The target is an ANTAR domain-containing protein from Streptomyces chartreusis.

Target sequence: MTGQSRGDDHSTDPLFELEREIQQLKDDSAAHATLNQALGIMVTLGHVSPDKGQRVLREVAQQARLPRASVAALVLHWAWAGEIPAEIRPHFEEALGRHGPPQTPGSSIPPGSG

Starting nanobody, numbered sequentially along the chain: DVQLQESGGGSVQAGGSLTLSCTASGLNVDISLMGWYRQAPGKERELIATIFNEGFARYKDSVQGRFIITRDNTGDNTKSTVTLQMNRLKPEDTAVYYCNTINLATREDTWGQGTRVTVSS

A model of the two together, with the target as the first chain:
Amino acid sequence: MTGQSRGDDHSTDPLFELEREIQQLKDDSAAHATLNQALGIMVTLGHVSPDKGQRVLREVAQQARLPRASVAALVLHWAWAGEIPAEIRPHFEEALGRHGPPQTPGSSIPPGSG
Amino acid sequence: DVQLQESGGGSVQAGGSLTLSCTASGLNVDISLMGWYRQAPGKERELIATIFNEGFARYKDSVQGRFIITRDNTGDNTKSTVTLQMNRLKPEDTAVYYCNTINLATREDTWGQGTRVTVSS
């Protein structure tokens, strides 16, 4: 192996492109893990099937204009702190009314949520 | 690793304003909650404001209407800047203010070193 190829800036360097791809794969893996954790919480505490939980997350993400990973992170936060942003709560209530059990996860949120 | 850099502290007379800034790097923006805490002398550190994404802010009652938290997530999903505009400051707001970020999926958090705010009467 001899010499390094030069002439390109950082944005076209093959090493930078590979590092970007590796970081993207790590980010995708973390997003997938977050979604799976949120689905587990929704099955256990929200009383929805995994398929219905996926639809709830997708619909909330669409209506709130957030990535699904962000909505999943909010489900995890709700399980931890009992709080969901007031601006998003109606989206969860509507989606759970369509796909979930007779009661919504919001009805089990501890007092003091915003 | 997540890194936080705070700025904007200082001294001001009651009724004045200050703006704190916190630049974060190395985080997963989509799943990170960011916020400001403060610790007055002899008191426990308390949460005063949080923001998720760019539009979901929450405030402690004692600062509601006086403080404004904003967050700018421009860039490559690993960087974020959070700003706390503090208006109508009172001597009771004197504290060290800490920027914080929490990964909501892992519960890992990172703290800034703190920036001192002094409000004289």

All structures and binding outcomes here are computed predictions that only experiments could confirm.

## Variant 1

Q: Rate N28Y+S32Y: is it predicted to help, hurt or be neutral?

A: It is predicted to hurt badly. Neither Asn28 nor Ser32, in the binder's CDR1 loop, has a steady target contact, and with two tyrosines there no reliable complex emerges. The contacts do not explain why. The starting nanobody remains the working design.

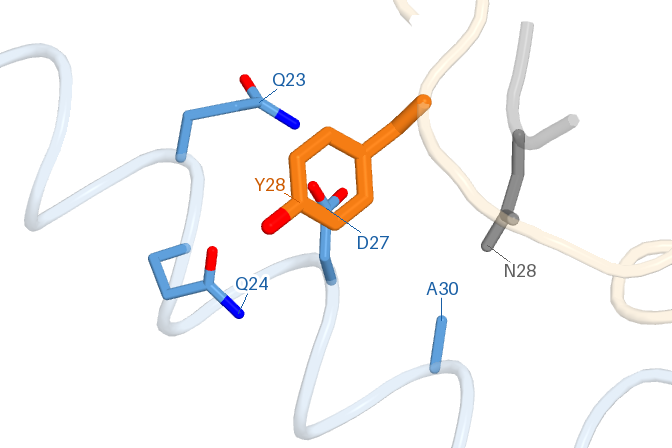
N28Y overlaid on the earlier pose near target Gln23, Gln24, Asp27 and Ala30, with the old side chain gray, the new one orange and target residues blue. Here and below, any dashes link polar atoms that lie close in one sampled model; the discussion ignores those that don't recur across predictions.

## Variant 2

Q: Is G55T+R107K expected to make this a weaker binder?

A: Yes, binding is predicted to be much weaker. The binder's Gly55 in CDR2 only grazes target Glu87, while its Arg107 in CDR3 rests against target Trp80. The variant cannot be placed with confidence. Lysine keeps the charge but lacks arginine's flat end group, which may suit the tryptophan ring, though either edit could be responsible.

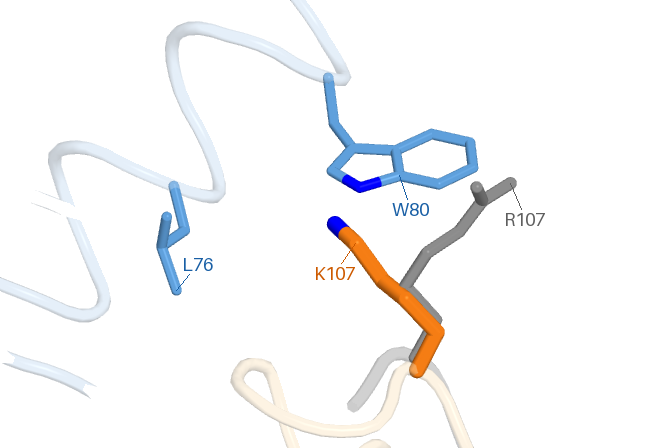
R107K overlaid on the earlier pose, with target Leu76 and Trp80.

## Variant 3

Q: Could you assess whether I31F+R107W gives a better or a worse binder?

A: A far worse one is predicted. The binder's Ile31 in CDR1 fits against target Ala69 and Ala73, and its Arg107 against target Trp80. With aromatic rings at both positions, the binding mode becomes uncertain. Crowding against the target's helix is one possible cause.

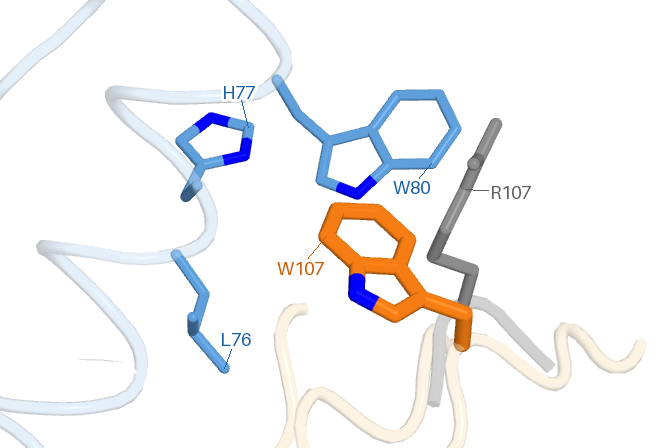
R107W superimposed on the earlier pose, with target Leu76, His77 and Trp80.

## Variant 4

Q: Evaluate F56Y+L104R: better binder, worse binder or equivalent?

A: A much worse binder, by prediction. The binder's Phe56 in CDR2 sits among target Leu66, Pro85, Glu87 and Ile88, and its Leu104 in CDR3 meets target Ala73 and His77. The variant finds no convincing fit. Both edits bring polar groups to largely nonpolar contacts, where shedding water could be costly.

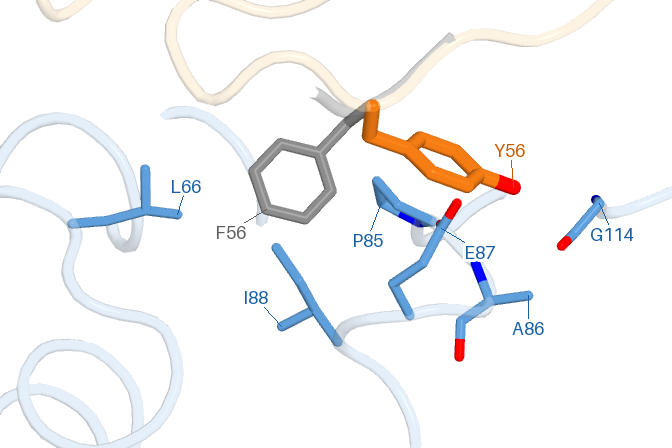
F56Y overlaid on the earlier pose, with target Leu66, Pro85, Glu87 and Ile88.

## Variant 5

Q: What is the predicted effect of F56Q+R107L on complex formation?

A: It is predicted to be strongly disfavored. The binder gives up the ring that lies against target Leu66, Pro85 and Ile88, and shortens the side chain that reaches target Trp80. No dependable pose results, and the two effects cannot be separated.

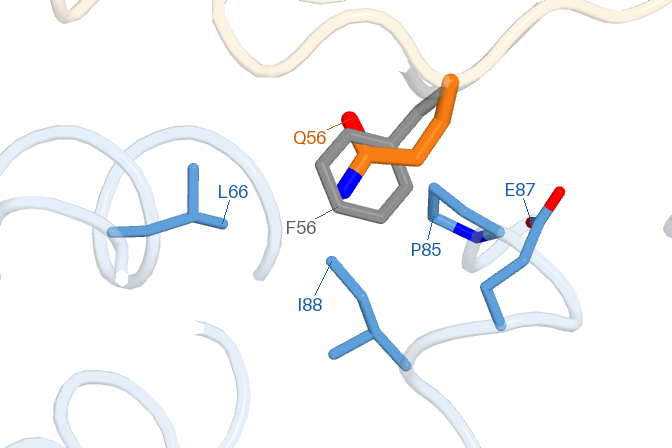
F56Q placed on the earlier pose, with target Leu66, Pro85, Glu87 and Ile88.

## Variant 6

Q: Rate I31L+G55R: does it help, hurt or leave predicted binding alone?

A: It helps predicted binding, and both edits enter the working design. The binder's Leu31 keeps isoleucine's contact with target Ala69 but trades target Ala73 for Thr34. Where glycine only brushed target Glu87, the binder's Arg55 hydrogen-bonds to the backbone of target Ala64. A long hydrogen-bond donor plausibly adds an anchor, but neither edit can take sole credit.

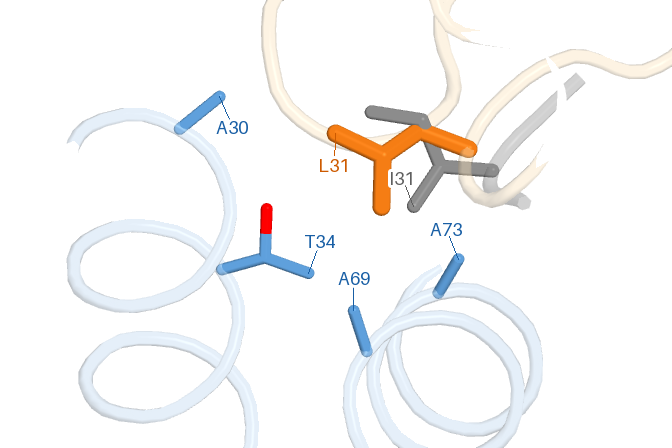
I31L with target Ala30, Thr34, Ala69 and Ala73.

## Variant 7

Q: Does N28Y alone weaken predicted binding?

A: No, predicted binding is stronger, and the edit is carried forward. The binder's Asn28 only skims target Asp27 and Ala30 in the working design, whereas Tyr28 settles against both. The broad ring probably covers helix surface that asparagine hardly reaches. This casts suspicion on S32Y in variant 1, although the binder has since changed elsewhere.

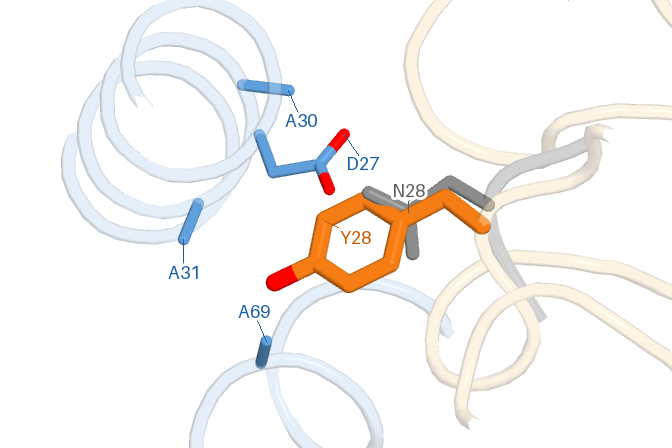
N28Y with target Asp27, Ala30, Ala31 and Ala69.

## Variant 8

Q: Would you judge whether L31M+F56K makes a better or a worse binder?

A: A far worse binder is expected. The binder's Leu31 touches target Thr34 and Ala69, and its Phe56 covers the patch around target Leu66 and Ile88. The variant has no trustworthy placement. A charged lysine seems ill suited to that mostly hydrophobic patch, though the flexible methionine may contribute.

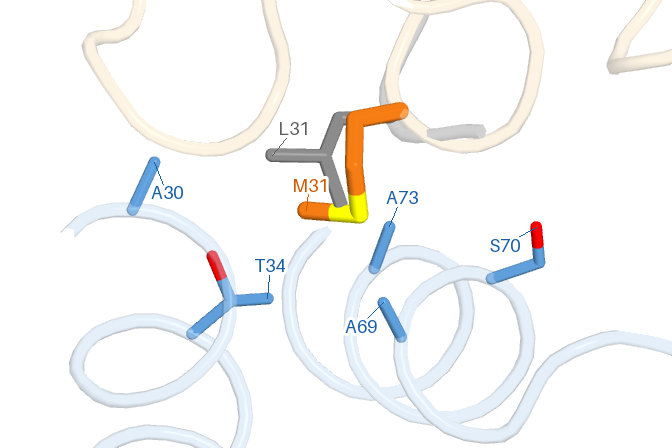
L31M overlaid on the earlier pose, with target Ala30, Thr34, Ala69, Ser70 and Ala73.

## Variant 9

Q: Evaluate Y28Q+F52W: better, worse or equivalent?

A: Predicted binding is much worse. The binder loses its ring against target Asp27 and Ala30, while its Phe52 in CDR2, which lies on target Ser70 and Leu74, grows larger. No clear binding mode remains. Tryptophan may be too bulky here, but its effect is not isolated.

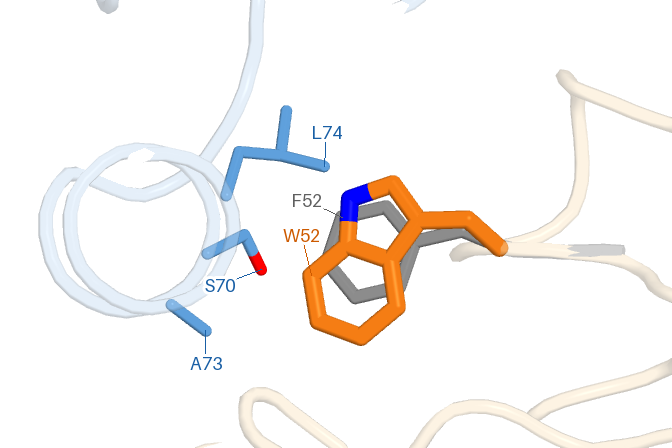
F52W with target Ser70, Ala73 and Leu74.

## Variant 10

Q: How is F52L predicted to affect complex formation?

A: Complex formation is predicted to be heavily disfavored. Replacing the binder's ring against target Ser70 and Leu74 is enough to leave the pose unresolved. Leucine is also hydrophobic, so this site probably depends on phenylalanine's particular size and flat shape.

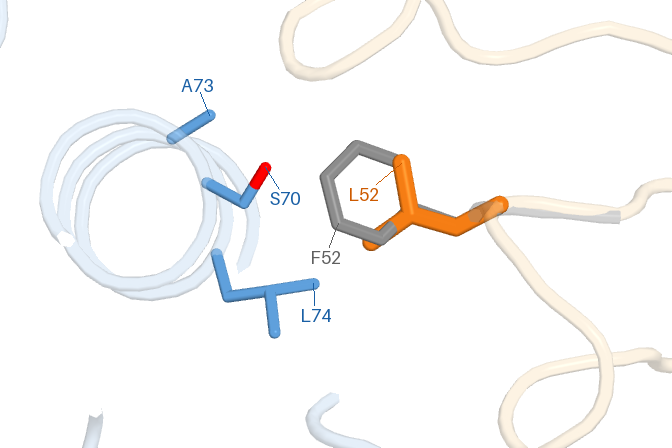
F52L superimposed on the earlier pose, with target Ser70, Ala73 and Leu74.

## Variant 11

Q: Rate Y28I+L31P: helpful, harmful or neutral?

A: Very harmful to predicted binding. The edits replace the binder's Tyr28, against target Asp27 and Ala30, and its Leu31, against target Thr34 and Ala69. No reliable arrangement is found. Proline restricts the backbone and isoleucine branches close to it, so they may distort CDR1.

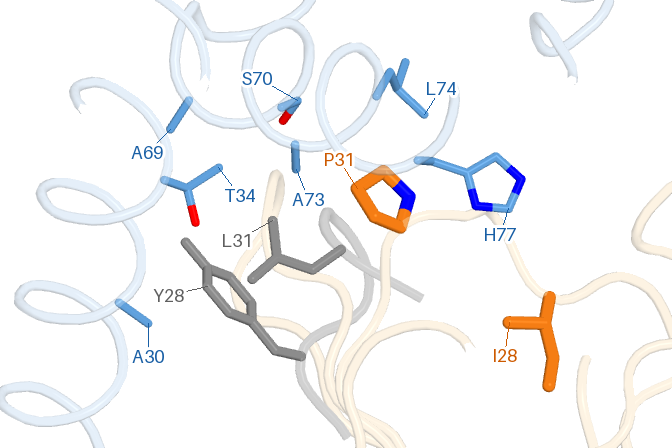
Y28I+L31P with target residues including Ala30, Thr34, Ala69 and Ala73.

## Variant 12

Q: Is R107F expected to weaken binding?

A: Yes, predicted binding is far weaker. The binder's Phe107 still lies against target Trp80, as arginine does, but elsewhere its Arg58 loses packing against target Glu83. Merely touching the tryptophan seems insufficient. Arginine's reach and hydrogen-bonding ability may help position the binder.

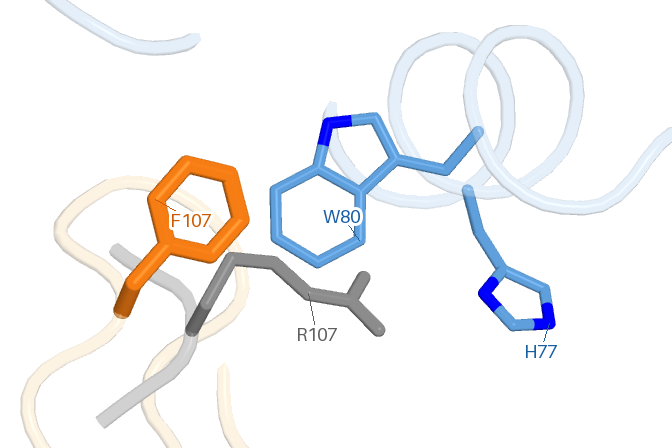
R107F with target His77 and Trp80.

## Variant 13

Q: Could you assess whether D30G+R107L improves or worsens the binder?

A: It is predicted to worsen it greatly. The binder's Asp30 in CDR1 rests on target Pro67 and makes a backbone hydrogen bond to target Ser70, while its Arg107 meets target Trp80. The variant's position is uncertain. Glycine may loosen the loop, but variant 12 suggests that losing the arginine could be enough.

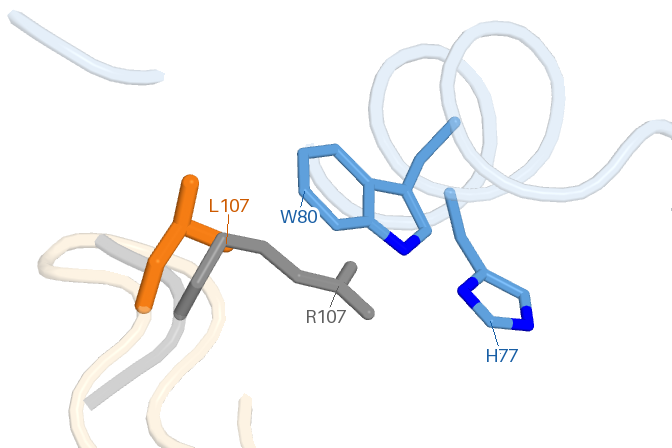
R107L placed on the earlier pose, with target His77 and Trp80.

## Variant 14

Q: Evaluate D30H+R58N: better binder, worse binder or equivalent?

A: About equivalent in predicted binding, so the working design is unchanged. The binder's His30 preserves both the contact with target Pro67 and the backbone bond to target Ser70. In CDR2, its Asn58 loses arginine's salt bridge to target Glu83 and has no steady partner. Its Tyr28 also slips off target Ala30. Either these losses cost little or histidine offsets them.

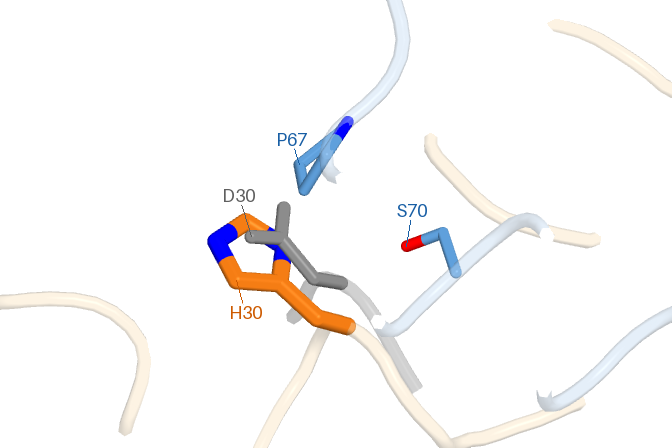
D30H with target Pro67 and Ser70.

## Variant 15

Q: What does L31Q+F52Y do to predicted complex formation?

A: It is predicted to be strongly disfavored. Both binder positions become more polar: 31, facing target Thr34 and Ala69, and 52, facing target Ser70 and Leu74. No credible pose emerges. Burying an amide or a hydroxyl without a hydrogen-bond partner could explain this.

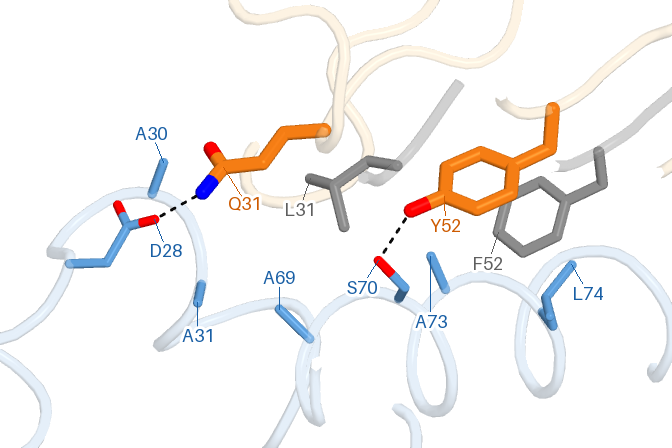
L31Q+F52Y with target residues including Ala69, Ser70, Ala73 and Leu74.

## Variant 16

Q: Rate Y28D+D30S: does it help, hurt or make no difference?

A: It hurts predicted binding severely. The binder's Asp28 keeps none of tyrosine's steady contacts with target Asp27 and Ala30, and the target aspartate may repel it. The binder's Ser30 retains the backbone bond to target Ser70 but no longer rests on target Pro67. That bond apparently cannot make up for the lost packing.

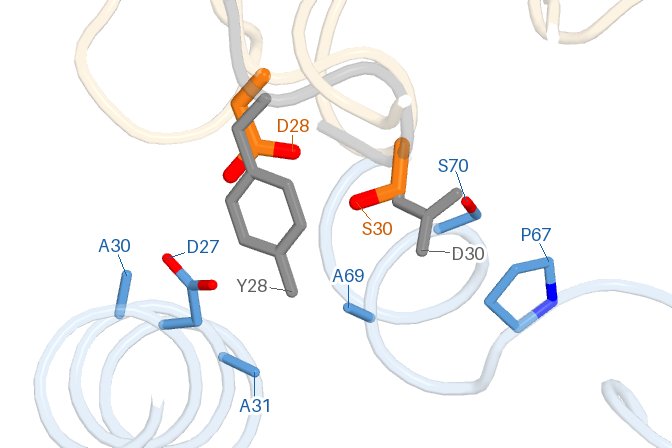
Y28D+D30S with target Asp27, Ala30, Ala31, Pro67, Ala69 and Ser70.

## Variant 17

Q: Does F56R+R58Y make predicted binding weaker?

A: Yes, it is predicted to be much weaker, and the binder sits differently. Its Arg56 leaves the patch around target Leu66 to touch target Ala81 and hydrogen-bond to that residue's backbone. Its Tyr58 meets target Leu76 and Trp80 in place of Glu83. These new contacts seem a poor substitute for the hydrophobic anchor and salt bridge.

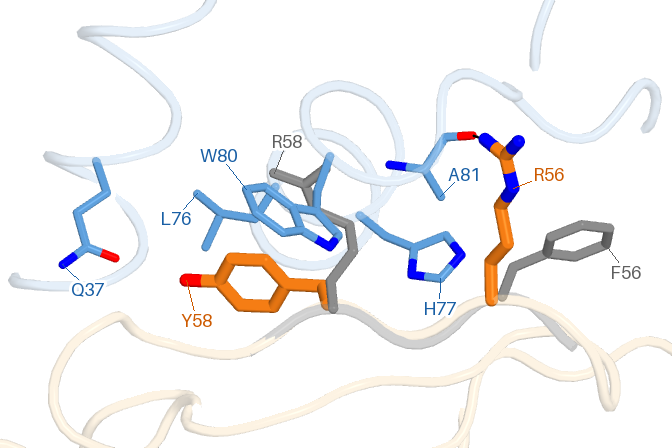
F56R+R58Y with the old binder laid onto the new pose, near target Gln37, Leu76, His77, Trp80 and Ala81.

## Variant 18

Q: Would you assess whether R58G gives a better or a worse binder?

A: A far worse one is predicted. Glycine removes the binder side chain that pairs with target Glu83, and the complex becomes ill defined. Variant 14 tolerates losing that salt bridge, so the contacts alone do not explain this. Glycine's flexibility may unsettle CDR2.

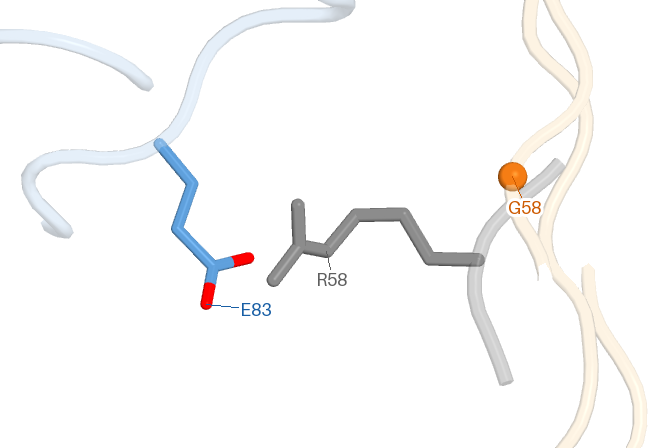
R58G with target Glu83.

## Variant 19

Q: Evaluate L31I+R58K: better, worse or equivalent?

A: A better binder is predicted, and both edits are kept. Binder position 31 returns to isoleucine, holding target Ala69 and regaining target Ala73 in place of Thr34. The binder's Lys58 keeps the salt bridge to target Glu83 without arginine's packing, and its Arg55 gains a hydrogen bond to the backbone of target Arg65. CDR2 may be better seated, though either edit could be the cause.

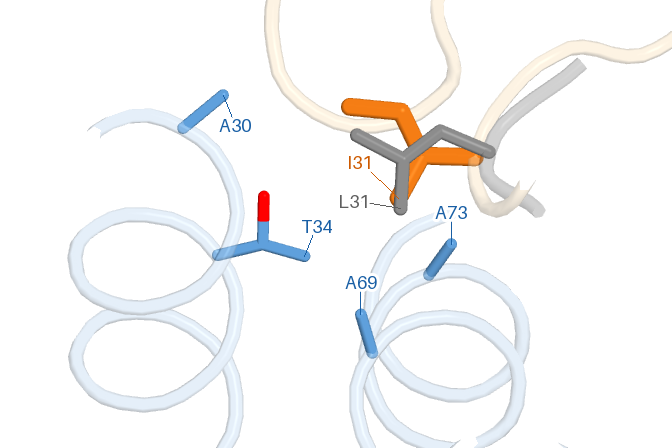
L31I with target Ala30, Thr34, Ala69 and Ala73.

## What the predictions favor

The best design overall is variant 19, which differs from the start by N28Y+G55R+R58K. It has a confidently modelled interface and is predicted to bind far better than the starting nanobody.

Final sequence: DVQLQESGGGSVQAGGSLTLSCTASGLYVDISLMGWYRQAPGKERELIATIFNERFAKYKDSVQGRFIITRDNTGDNTKSTVTLQMNRLKPEDTAVYYCNTINLATREDTWGQGTRVTVSS

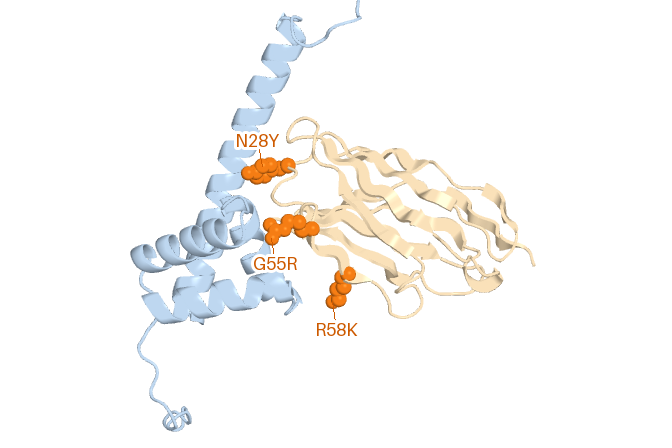
The whole final complex, with the target pale blue, the binder pale orange and side chains that differ from the start as orange spheres.

In the binder's CDR1, the predictions favor Tyr28, whose ring finally covers target Asp27, Ala30, Ala31 and Ala69. Position 31 suits isoleucine or leucine beside target Ala69. Position 30 seems to accept aspartate or histidine, both of which reach target Pro67.

In CDR2, they favor phenylalanine at 52, against target Ser70 and Leu74, and at 56, on the patch formed by target Leu66, Pro85, Glu87 and Ile88. The evidence for 56 comes only from paired edits. Positive side chains suit the neighboring sites: the binder's Arg55 bonds to the backbone of target Ala64 and Arg65 and pairs with target Glu87, while its Lys58 pairs with target Glu83.

In CDR3, they favor keeping the binder's hydrophobic Leu104 against target Ala73 and His77. They also favor its Arg107, which in the final design lies on target Trp80 and hydrogen-bonds to target His77.

The clearest edits to avoid are F52L, R58G and R107F, each predicted to be very damaging alone. Paired edits also caution against polar or charged groups at binder positions 31, 52, 56 and 104, an acid at 28, proline at 31, and added aromatic bulk at 31, 32 or 52.